# Nanobody variants against a KTSC domain-containing protein

The target is a KTSC domain-containing protein from Acetobacteraceae.

Target sequence: MPTFPNSKAIASADYDPTTRRLVIQFRDGWKHYTYYNVPASVYQGLLQAPSAGRYVDTQIKPYYSVG

Starting nanobody (VHH), numbered sequentially along the chain: EVQVVESGGGLVQPGGSLRLSCAASGFTSSYRLLAMAWYRQAPGNQHERVAIIVADGGTDYRDSVKGRFTISRDNAKNTGYLQMNSLKSEDTAVYYCATKLIDFGRDFVVRDYWGQGTQVTVSS

Folding the sequences together gives this model.
Amino acid sequence: MPTFPNSKAIASADYDPTTRRLVIQFRDGWKHYTYYNVPASVYQGLLQAPSAGRYVDTQIKPYYSVG
Amino acid sequence: EVQVVESGGGLVQPGGSLRLSCAASGFTSSYRLLAMAWYRQAPGNQHERVAIIVADGGTDYRDSVKGRFTISRDNAKNTGYLQMNSLKSEDTAVYYCATKLIDFGRDFVVRDYWGQGTQVTVSS
Repeated sequence: MPTFPNSKAIASADYDPTTRRLVIQFRDGWKHYTYYNVPASVYQGLLQAPSAGRYVDTQIKPYYSVG
Repeated sequence: EVQVVESGGGLVQPGGSLRLSCAASGFTSSYRLLAMAWYRQAPGNQHERVAIIVADGGTDYRDSVKGRFTISRDNAKNTGYLQMNSLKSEDTAVYYCATKLIDFGRDFVVRDYWGQGTQVTVSS
């Protein structure tokens, strides 16, 4: 389970490659979100992104929020 | 069945300290604790989050308790703590522990579990 020590918004991400679900836990809102049908390449992009929070907002949230 | 149990509440004078504990048990498969938080509710008020600790140890606090309260956890025992120092009458409330768990061994679904609450009363 990767963590994001440089992110003010995201604490952790959990990815299941079988179901292509991505679960993101936030630091400050008691909030988690589940994103659906997330390709493994998009998950790898999150792990490598200079800003994980911006990556979620621009590359994940618009496309994978509905399962 | 997963159970969350708070303890450590009580009556204390202003300026005093209490340590609340939150024990989670009853897991039947692989799980991971995503977050643990303390909430409180006084009569006539909404629930408010007091403190949260997330999987990497990161914490956040309500402004009114910063510098006075410290959240921590013991991963080996699935137990969290809220150390409350310099208590004020405004801290009087029922305190609830909440846990957020993901169940890797069952269905990869996130579930929240809440305790029944423990009373904290700050009165001279």

All structures are computed, and every effect described reflects a prediction about the interface rather than a measurement.

## 1. D to Q at position 56

In the starting design, the initial baseline, CDR2 residue D56 rests against target T3 and forms a salt bridge with target R27. Mutating it to Q is predicted to diminish binding, so the baseline stands. The candidate cannot be placed reliably on the target, leaving its contacts unknown. Glutamine is polar but neutral, and the likely cost is the charge pairing with R27.

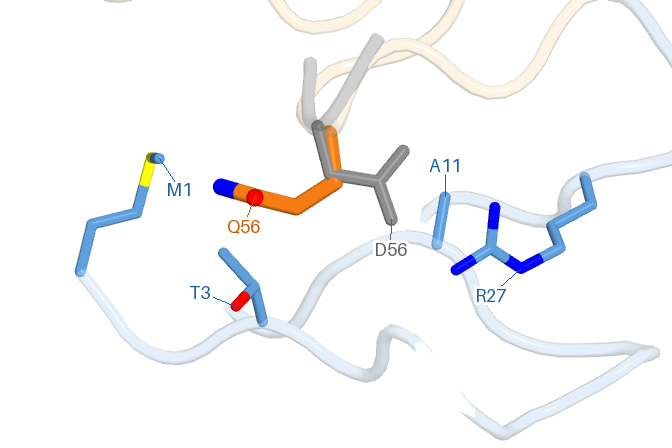
D to Q at binder position 56, with the old side chain in gray, the new one in orange, and target M1, T3, A11 and R27 in blue. Each close-up shows one of several predicted models, with close polar atoms joined by dashes; the text counts only contacts that most of the models share.

## 2. A to Y at position 37 and I to A at position 102

Binder A37 in CDR1 touches target W30, while I102 in CDR3 touches target V23. Together the mutations give a large predicted loss, and neither is kept. No dependable binding geometry emerges. Tyrosine may crowd W30 and alanine may leave a gap over V23, but the two effects cannot be separated.

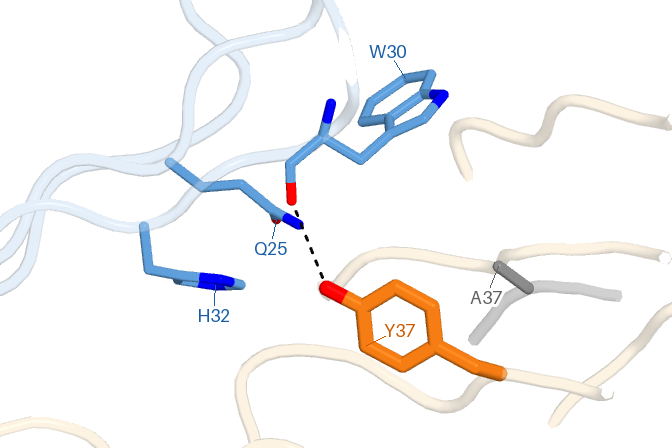
A to Y at binder position 37, with target Q25, W30 and H32.

## 3. L to I at position 33

Binder L33 in CDR1 has no consistent contact with the target. Exchanging it for its isomer leaves predicted binding essentially unchanged, and the baseline keeps L33. The isoleucine also makes no lasting contact, which fits the neutral result.

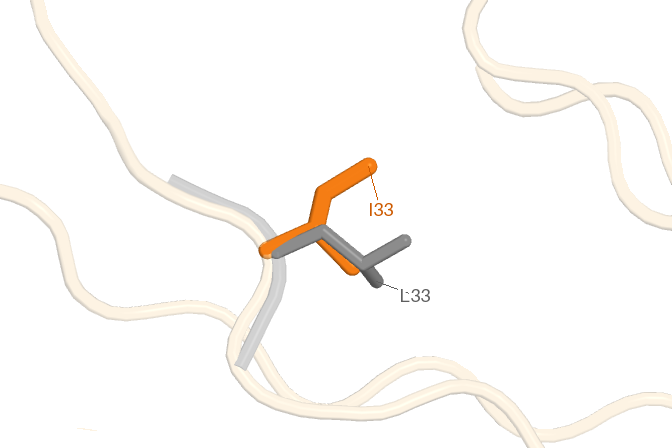
L to I at binder position 33, with no target residue near enough to draw.

## 4. V to P at position 110

CDR3 residue V110 lies against target V23 and H32. Expected affinity is about the same with proline, which is not adopted. P110 touches both of the same partners; elsewhere, binder R32 gains packing against target D14, and binder I102 loses contact with target V23. Proline probably substitutes adequately because it is compact and nonpolar, like valine.

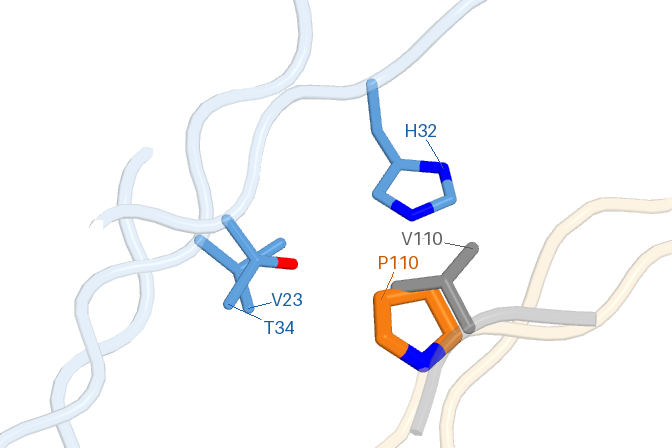
V to P at binder position 110, beside target V23, H32 and T34.

## 5. M to Y at position 36

Binder M36 in CDR1 only grazes target W30. The mutation has no appreciable effect on predicted binding, and the baseline is retained. Y36 likewise remains at the fringe of W30. Binder R32 and V54 gain packing against target D14 and Q25, respectively, while binder L34 loses its contact with Q25. These shifts may be minor or may offset one another.

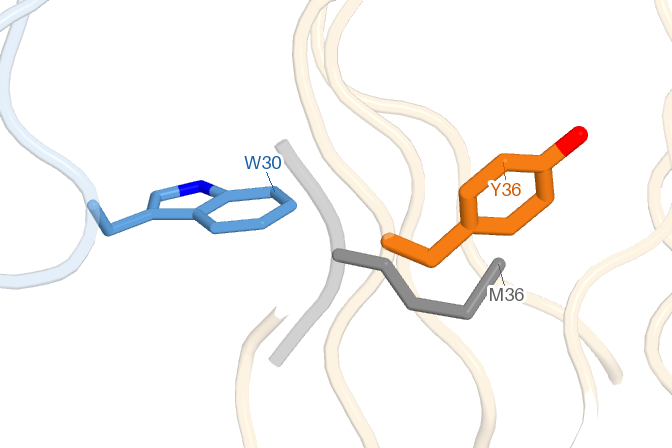
M to Y at binder position 36, with target W30.

## 6. F to N at position 108

F108 in CDR3 spreads across target strand residues D14, Y15, D16, R21 and V23. Asparagine here is expected to reduce affinity and is not carried forward. The candidate's position on the target is uncertain. A small polar amide probably cannot replace the broad cover that a phenyl ring gives this surface.

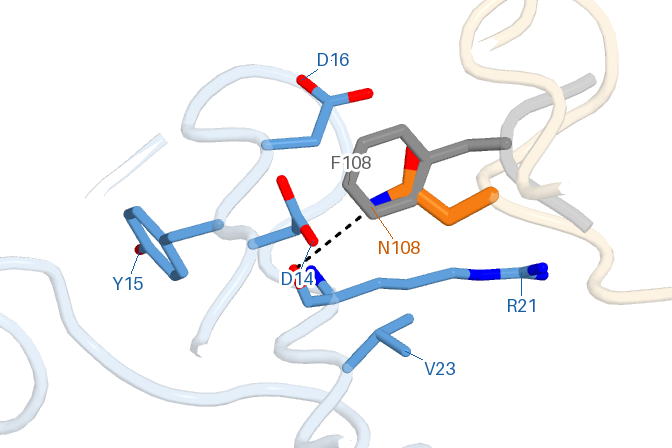
F to N at binder position 108, with target D14, Y15, D16, R21 and V23.

## 7. D to F at position 60

CDR2 residue D60 does not engage the target in any sustained way. With phenylalanine, predicted binding stays level with the baseline, which remains in place. F60 does reach target R27, but the added contact brings no evident benefit, perhaps because the ring stays largely exposed at the edge of the interface.

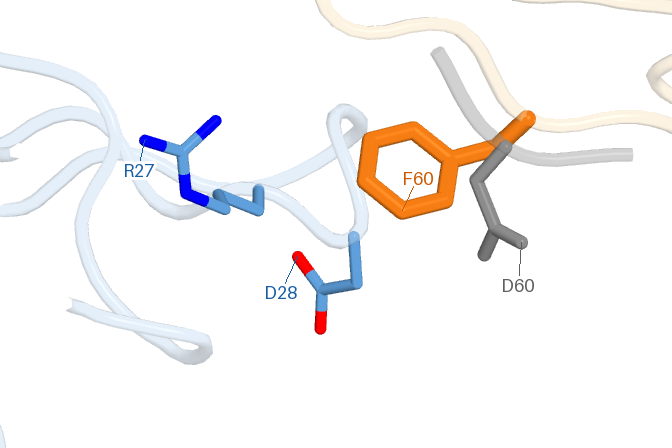
D to F at binder position 60, near target R27 and D28.

## 8. D to A at position 56 and F to N at position 104

Binder D56 contacts target T3 and pairs with target R27, whereas F104 in CDR3 has no regular partner on the target. The double mutation is predicted to diminish binding and is set aside. The modelled complex is too uncertain to assign contacts. Removal of the salt bridge would fit candidate 1, although a contribution from position 104 cannot be excluded.

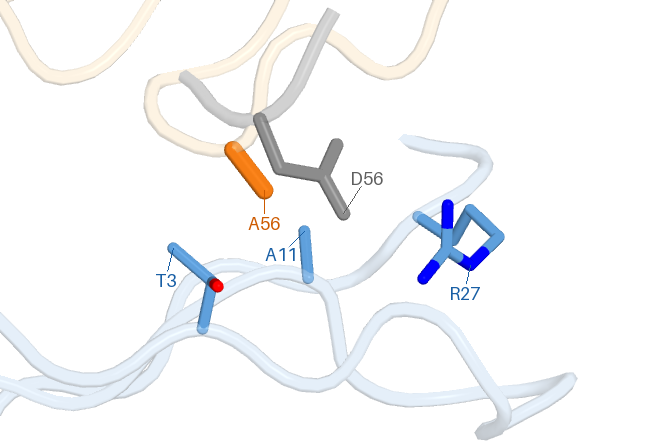
D to A at binder position 56, with target T3, A11 and R27.

## 9. V to H at position 110

This candidate alters binder V110, the CDR3 residue that meets target V23 and H32. The result is a large predicted loss, and valine stays. No reliable arrangement of the complex is obtained. Since proline is tolerated here, the larger, more polar imidazole plausibly fits poorly in a space suited to a compact hydrocarbon side chain.

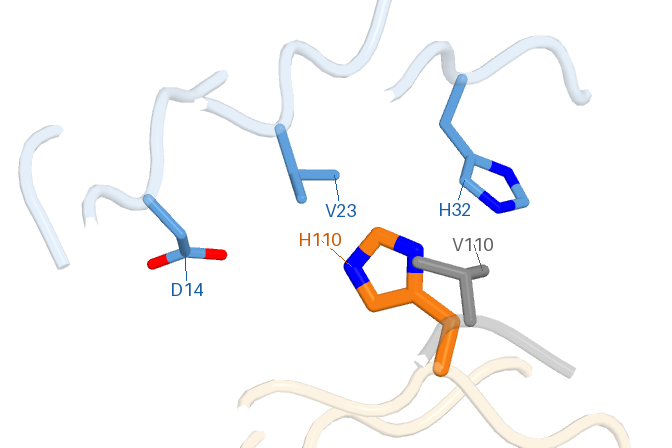
V to H at binder position 110, with target D14, V23 and H32.

## 10. D to L at position 56 and K to T at position 100

Binder D56 touches target T3 and forms the salt bridge to R27. K100 in CDR3 lies along target W30 and H32, hydrogen bonding to H32 and to the backbone of W30. Changing both is expected to reduce affinity sharply, so the baseline holds. The new contacts cannot be read with confidence. Leucine lacks the charge of aspartate, and threonine probably lacks the reach of lysine, but the share due to each is unresolved.

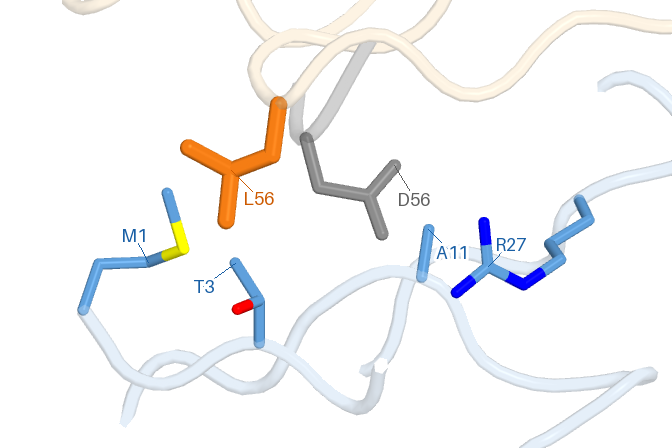
D to L at binder position 56, with the variant overlaid on the baseline's pose, beside target M1, T3, A11 and R27.

## 11. V to F at position 54 and D to G at position 107

V54 in CDR2 contacts target A11, and D107 in CDR3 just brushes target R21. The pair of mutations is predicted to boost binding greatly, and this candidate becomes the baseline.

F54 keeps the A11 contact and extends to target Q25, F26 and R27, while the backbone of G107 hydrogen bonds to R21. Binder R32 and I102 also gain packing against target D14. The aromatic ring may fill space that valine leaves open, and glycine's flexibility may let the loop turn its backbone toward R21. Neither mutation is tested alone, so the credit belongs to the pair.

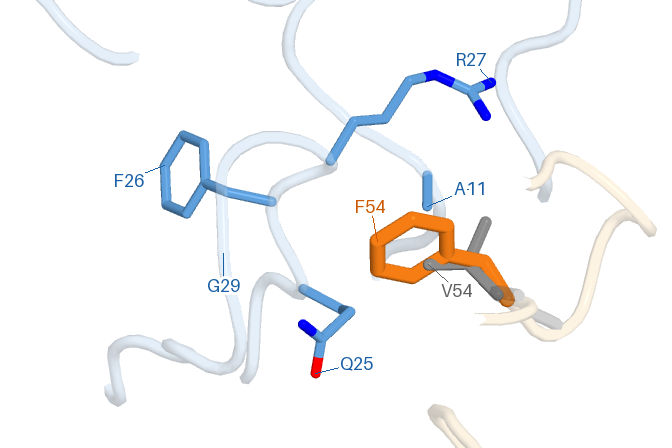
V to F at binder position 54, with target A11, Q25, F26, R27 and G29.

## 12. R to V at position 32

In the new baseline, CDR1 residue R32 lies against target M1 and D14 and forms a salt bridge with the latter. A predicted loss follows the mutation, which is dropped. V32 has no persistent target contact, although binder K100 picks up one with target Q25. Short and uncharged, valine presumably replaces neither the packing nor the electrostatic attraction of arginine.

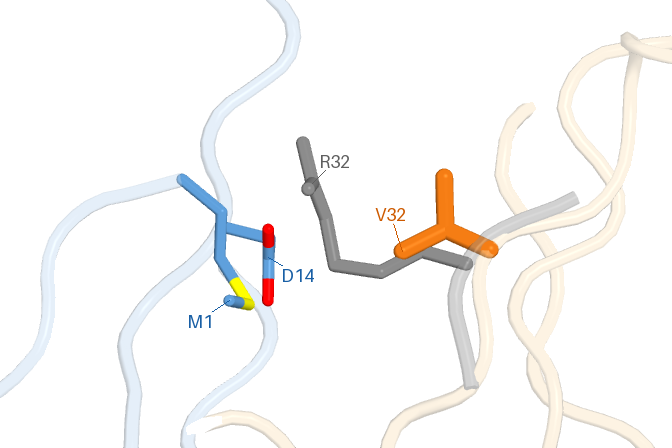
R to V at binder position 32, with target M1 and D14.

## 13. I to L at position 102

Binder I102 in CDR3 now touches both D14 and V23 of the target. Leucine is expected to enhance affinity and joins the baseline. In this model L102 retains only the D14 contact, and binder F54 no longer touches target F26, so the contacts do not explain the gain. Moving the side-chain branch away from the backbone may allow a more relaxed fit.

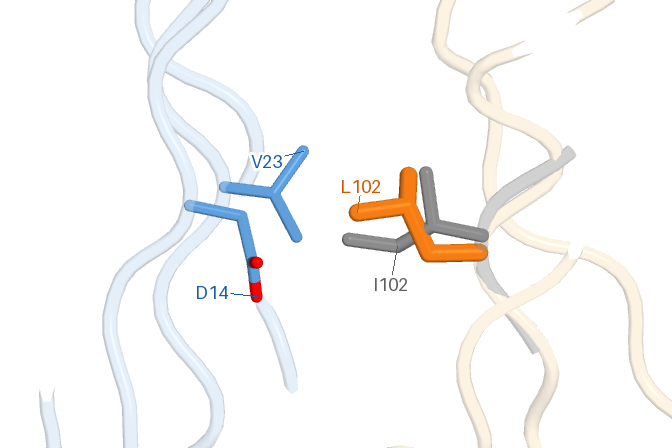
I to L at binder position 102, with target D14 and V23.

## 14. D to Y at position 56

Binder D56 still sits against target T3 and pairs its charge with target R27. Tyrosine is predicted to diminish binding severely and is not retained. Y56 touches target T3 and A11 and hydrogen bonds to R27, while binder L34 loses contact with target Q25. A neutral hydrogen bond appears to be a poor substitute for the salt bridge, and the bulky ring may also disturb nearby packing.

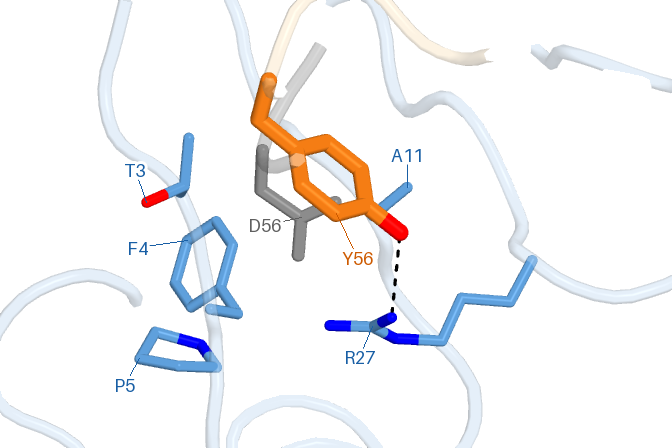
D to Y at binder position 56, with target T3, F4, P5, A11 and R27.

## 15. L to I at position 33

The mutation from candidate 3 is made again, on a baseline carrying F54, L102 and G107, in which binder L33 still lacks a stable target contact. This time it yields a predicted gain and is carried forward. I33 forms no steady contact either, so direct interactions do not account for the result. An indirect effect on the shape of CDR1, useful only in this sequence background, is one possibility.

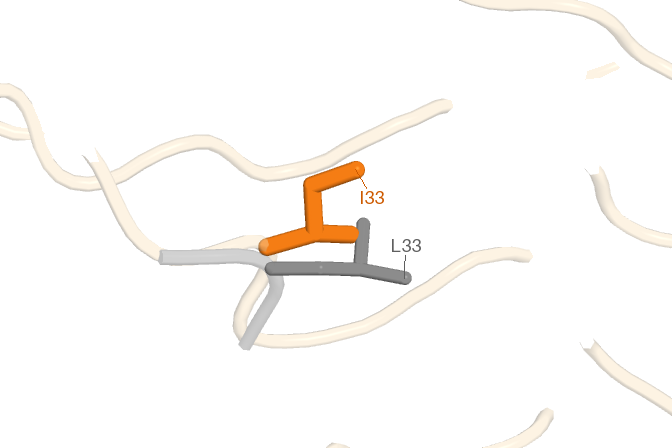
L to I at binder position 33, where no target residue lies close enough to be shown.

## 16. K to L at position 100

Binder K100 runs alongside target Q25, W30 and H32, with hydrogen bonds to H32 and the W30 backbone. Replacing it with leucine is expected to reduce affinity, and the baseline keeps lysine. L100 still touches W30 and H32 but loses Q25 and the hydrogen bonds. Binder L34 also parts from Q25, and binder D112 loses its hydrogen bond to W30. This suggests that the site benefits from lysine's amino group as well as its hydrocarbon stem.

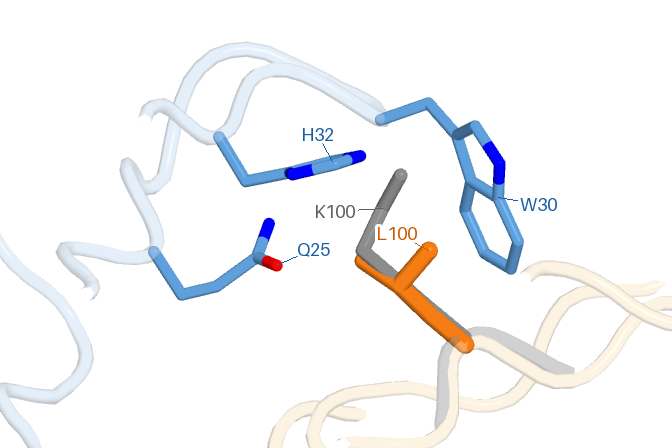
K to L at binder position 100, with target Q25, W30 and H32.

## 17. D to G at position 56

This mutation removes the side chain of binder D56, the partner of target T3 and R27. The outcome is a predicted loss, leaving the baseline unchanged. G56 makes only marginal contact with T3, the salt bridge is gone, and binder L34 no longer meets target Q25. Because glycine adds no bulk, the missing carboxylate is the simplest explanation common to all the substitutions at this position.

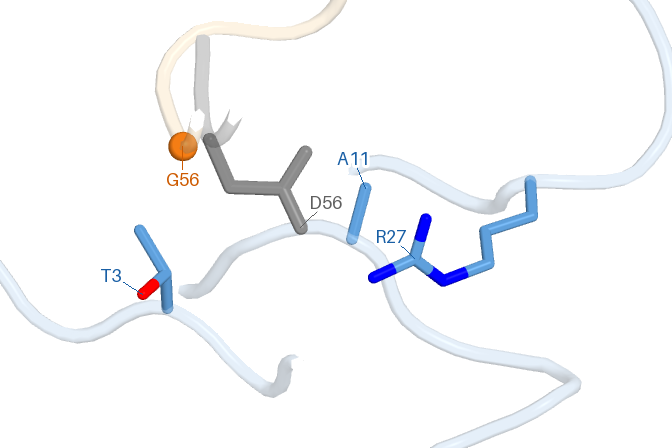
D to G at binder position 56, with target T3, A11 and R27.

## The resulting design and what the target favors

The best design overall is candidate 15, which carries L to I at position 33, V to F at position 54, I to L at position 102 and D to G at position 107. It is predicted to bind far better than the starting nanobody, with moderate confidence in the modelled interface.

Final sequence: EVQVVESGGGLVQPGGSLRLSCAASGFTSSYRILAMAWYRQAPGNQHERVAIIFADGGTDYRDSVKGRFTISRDNAKNTGYLQMNSLKSEDTAVYYCATKLLDFGRGFVVRDYWGQGTQVTVSS

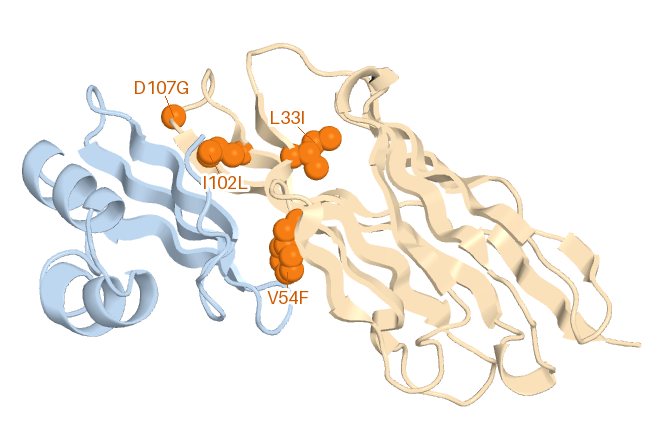
The whole final complex, with the target in pale blue, the binder in pale orange and side chains that differ from the start as orange spheres.

The predictions favor complementary charges at two sites: binder D56 opposite target R27, and binder R32 opposite target D14. Around target W30, they favor a long hydrogen-bond donor, binder K100, which also engages target H32. Binder A35, A37, I52, A98 and D112 complete the surroundings of this tryptophan, although none is tested on its own.

Across the target's strands, the preferred binder residues are a broad aromatic at position 108, a compact nonpolar residue such as valine or proline at 110, and leucine at 102, which touches both target D14 and V23 in the final model. A large predicted gain comes from combining F54, over target A11, Q25 and R27, with G107, whose backbone bonds to target R21. Isoleucine at binder position 33 is favored only in the background carrying the other retained mutations.

The predictions argue against removing either salt bridge, giving up the hydrogen bonds of K100, placing a small polar residue at 108 or putting histidine at 110. They also disfavor tyrosine at 37 combined with alanine at 102. An extra contact alone, as with phenylalanine at 60, need not improve predicted binding.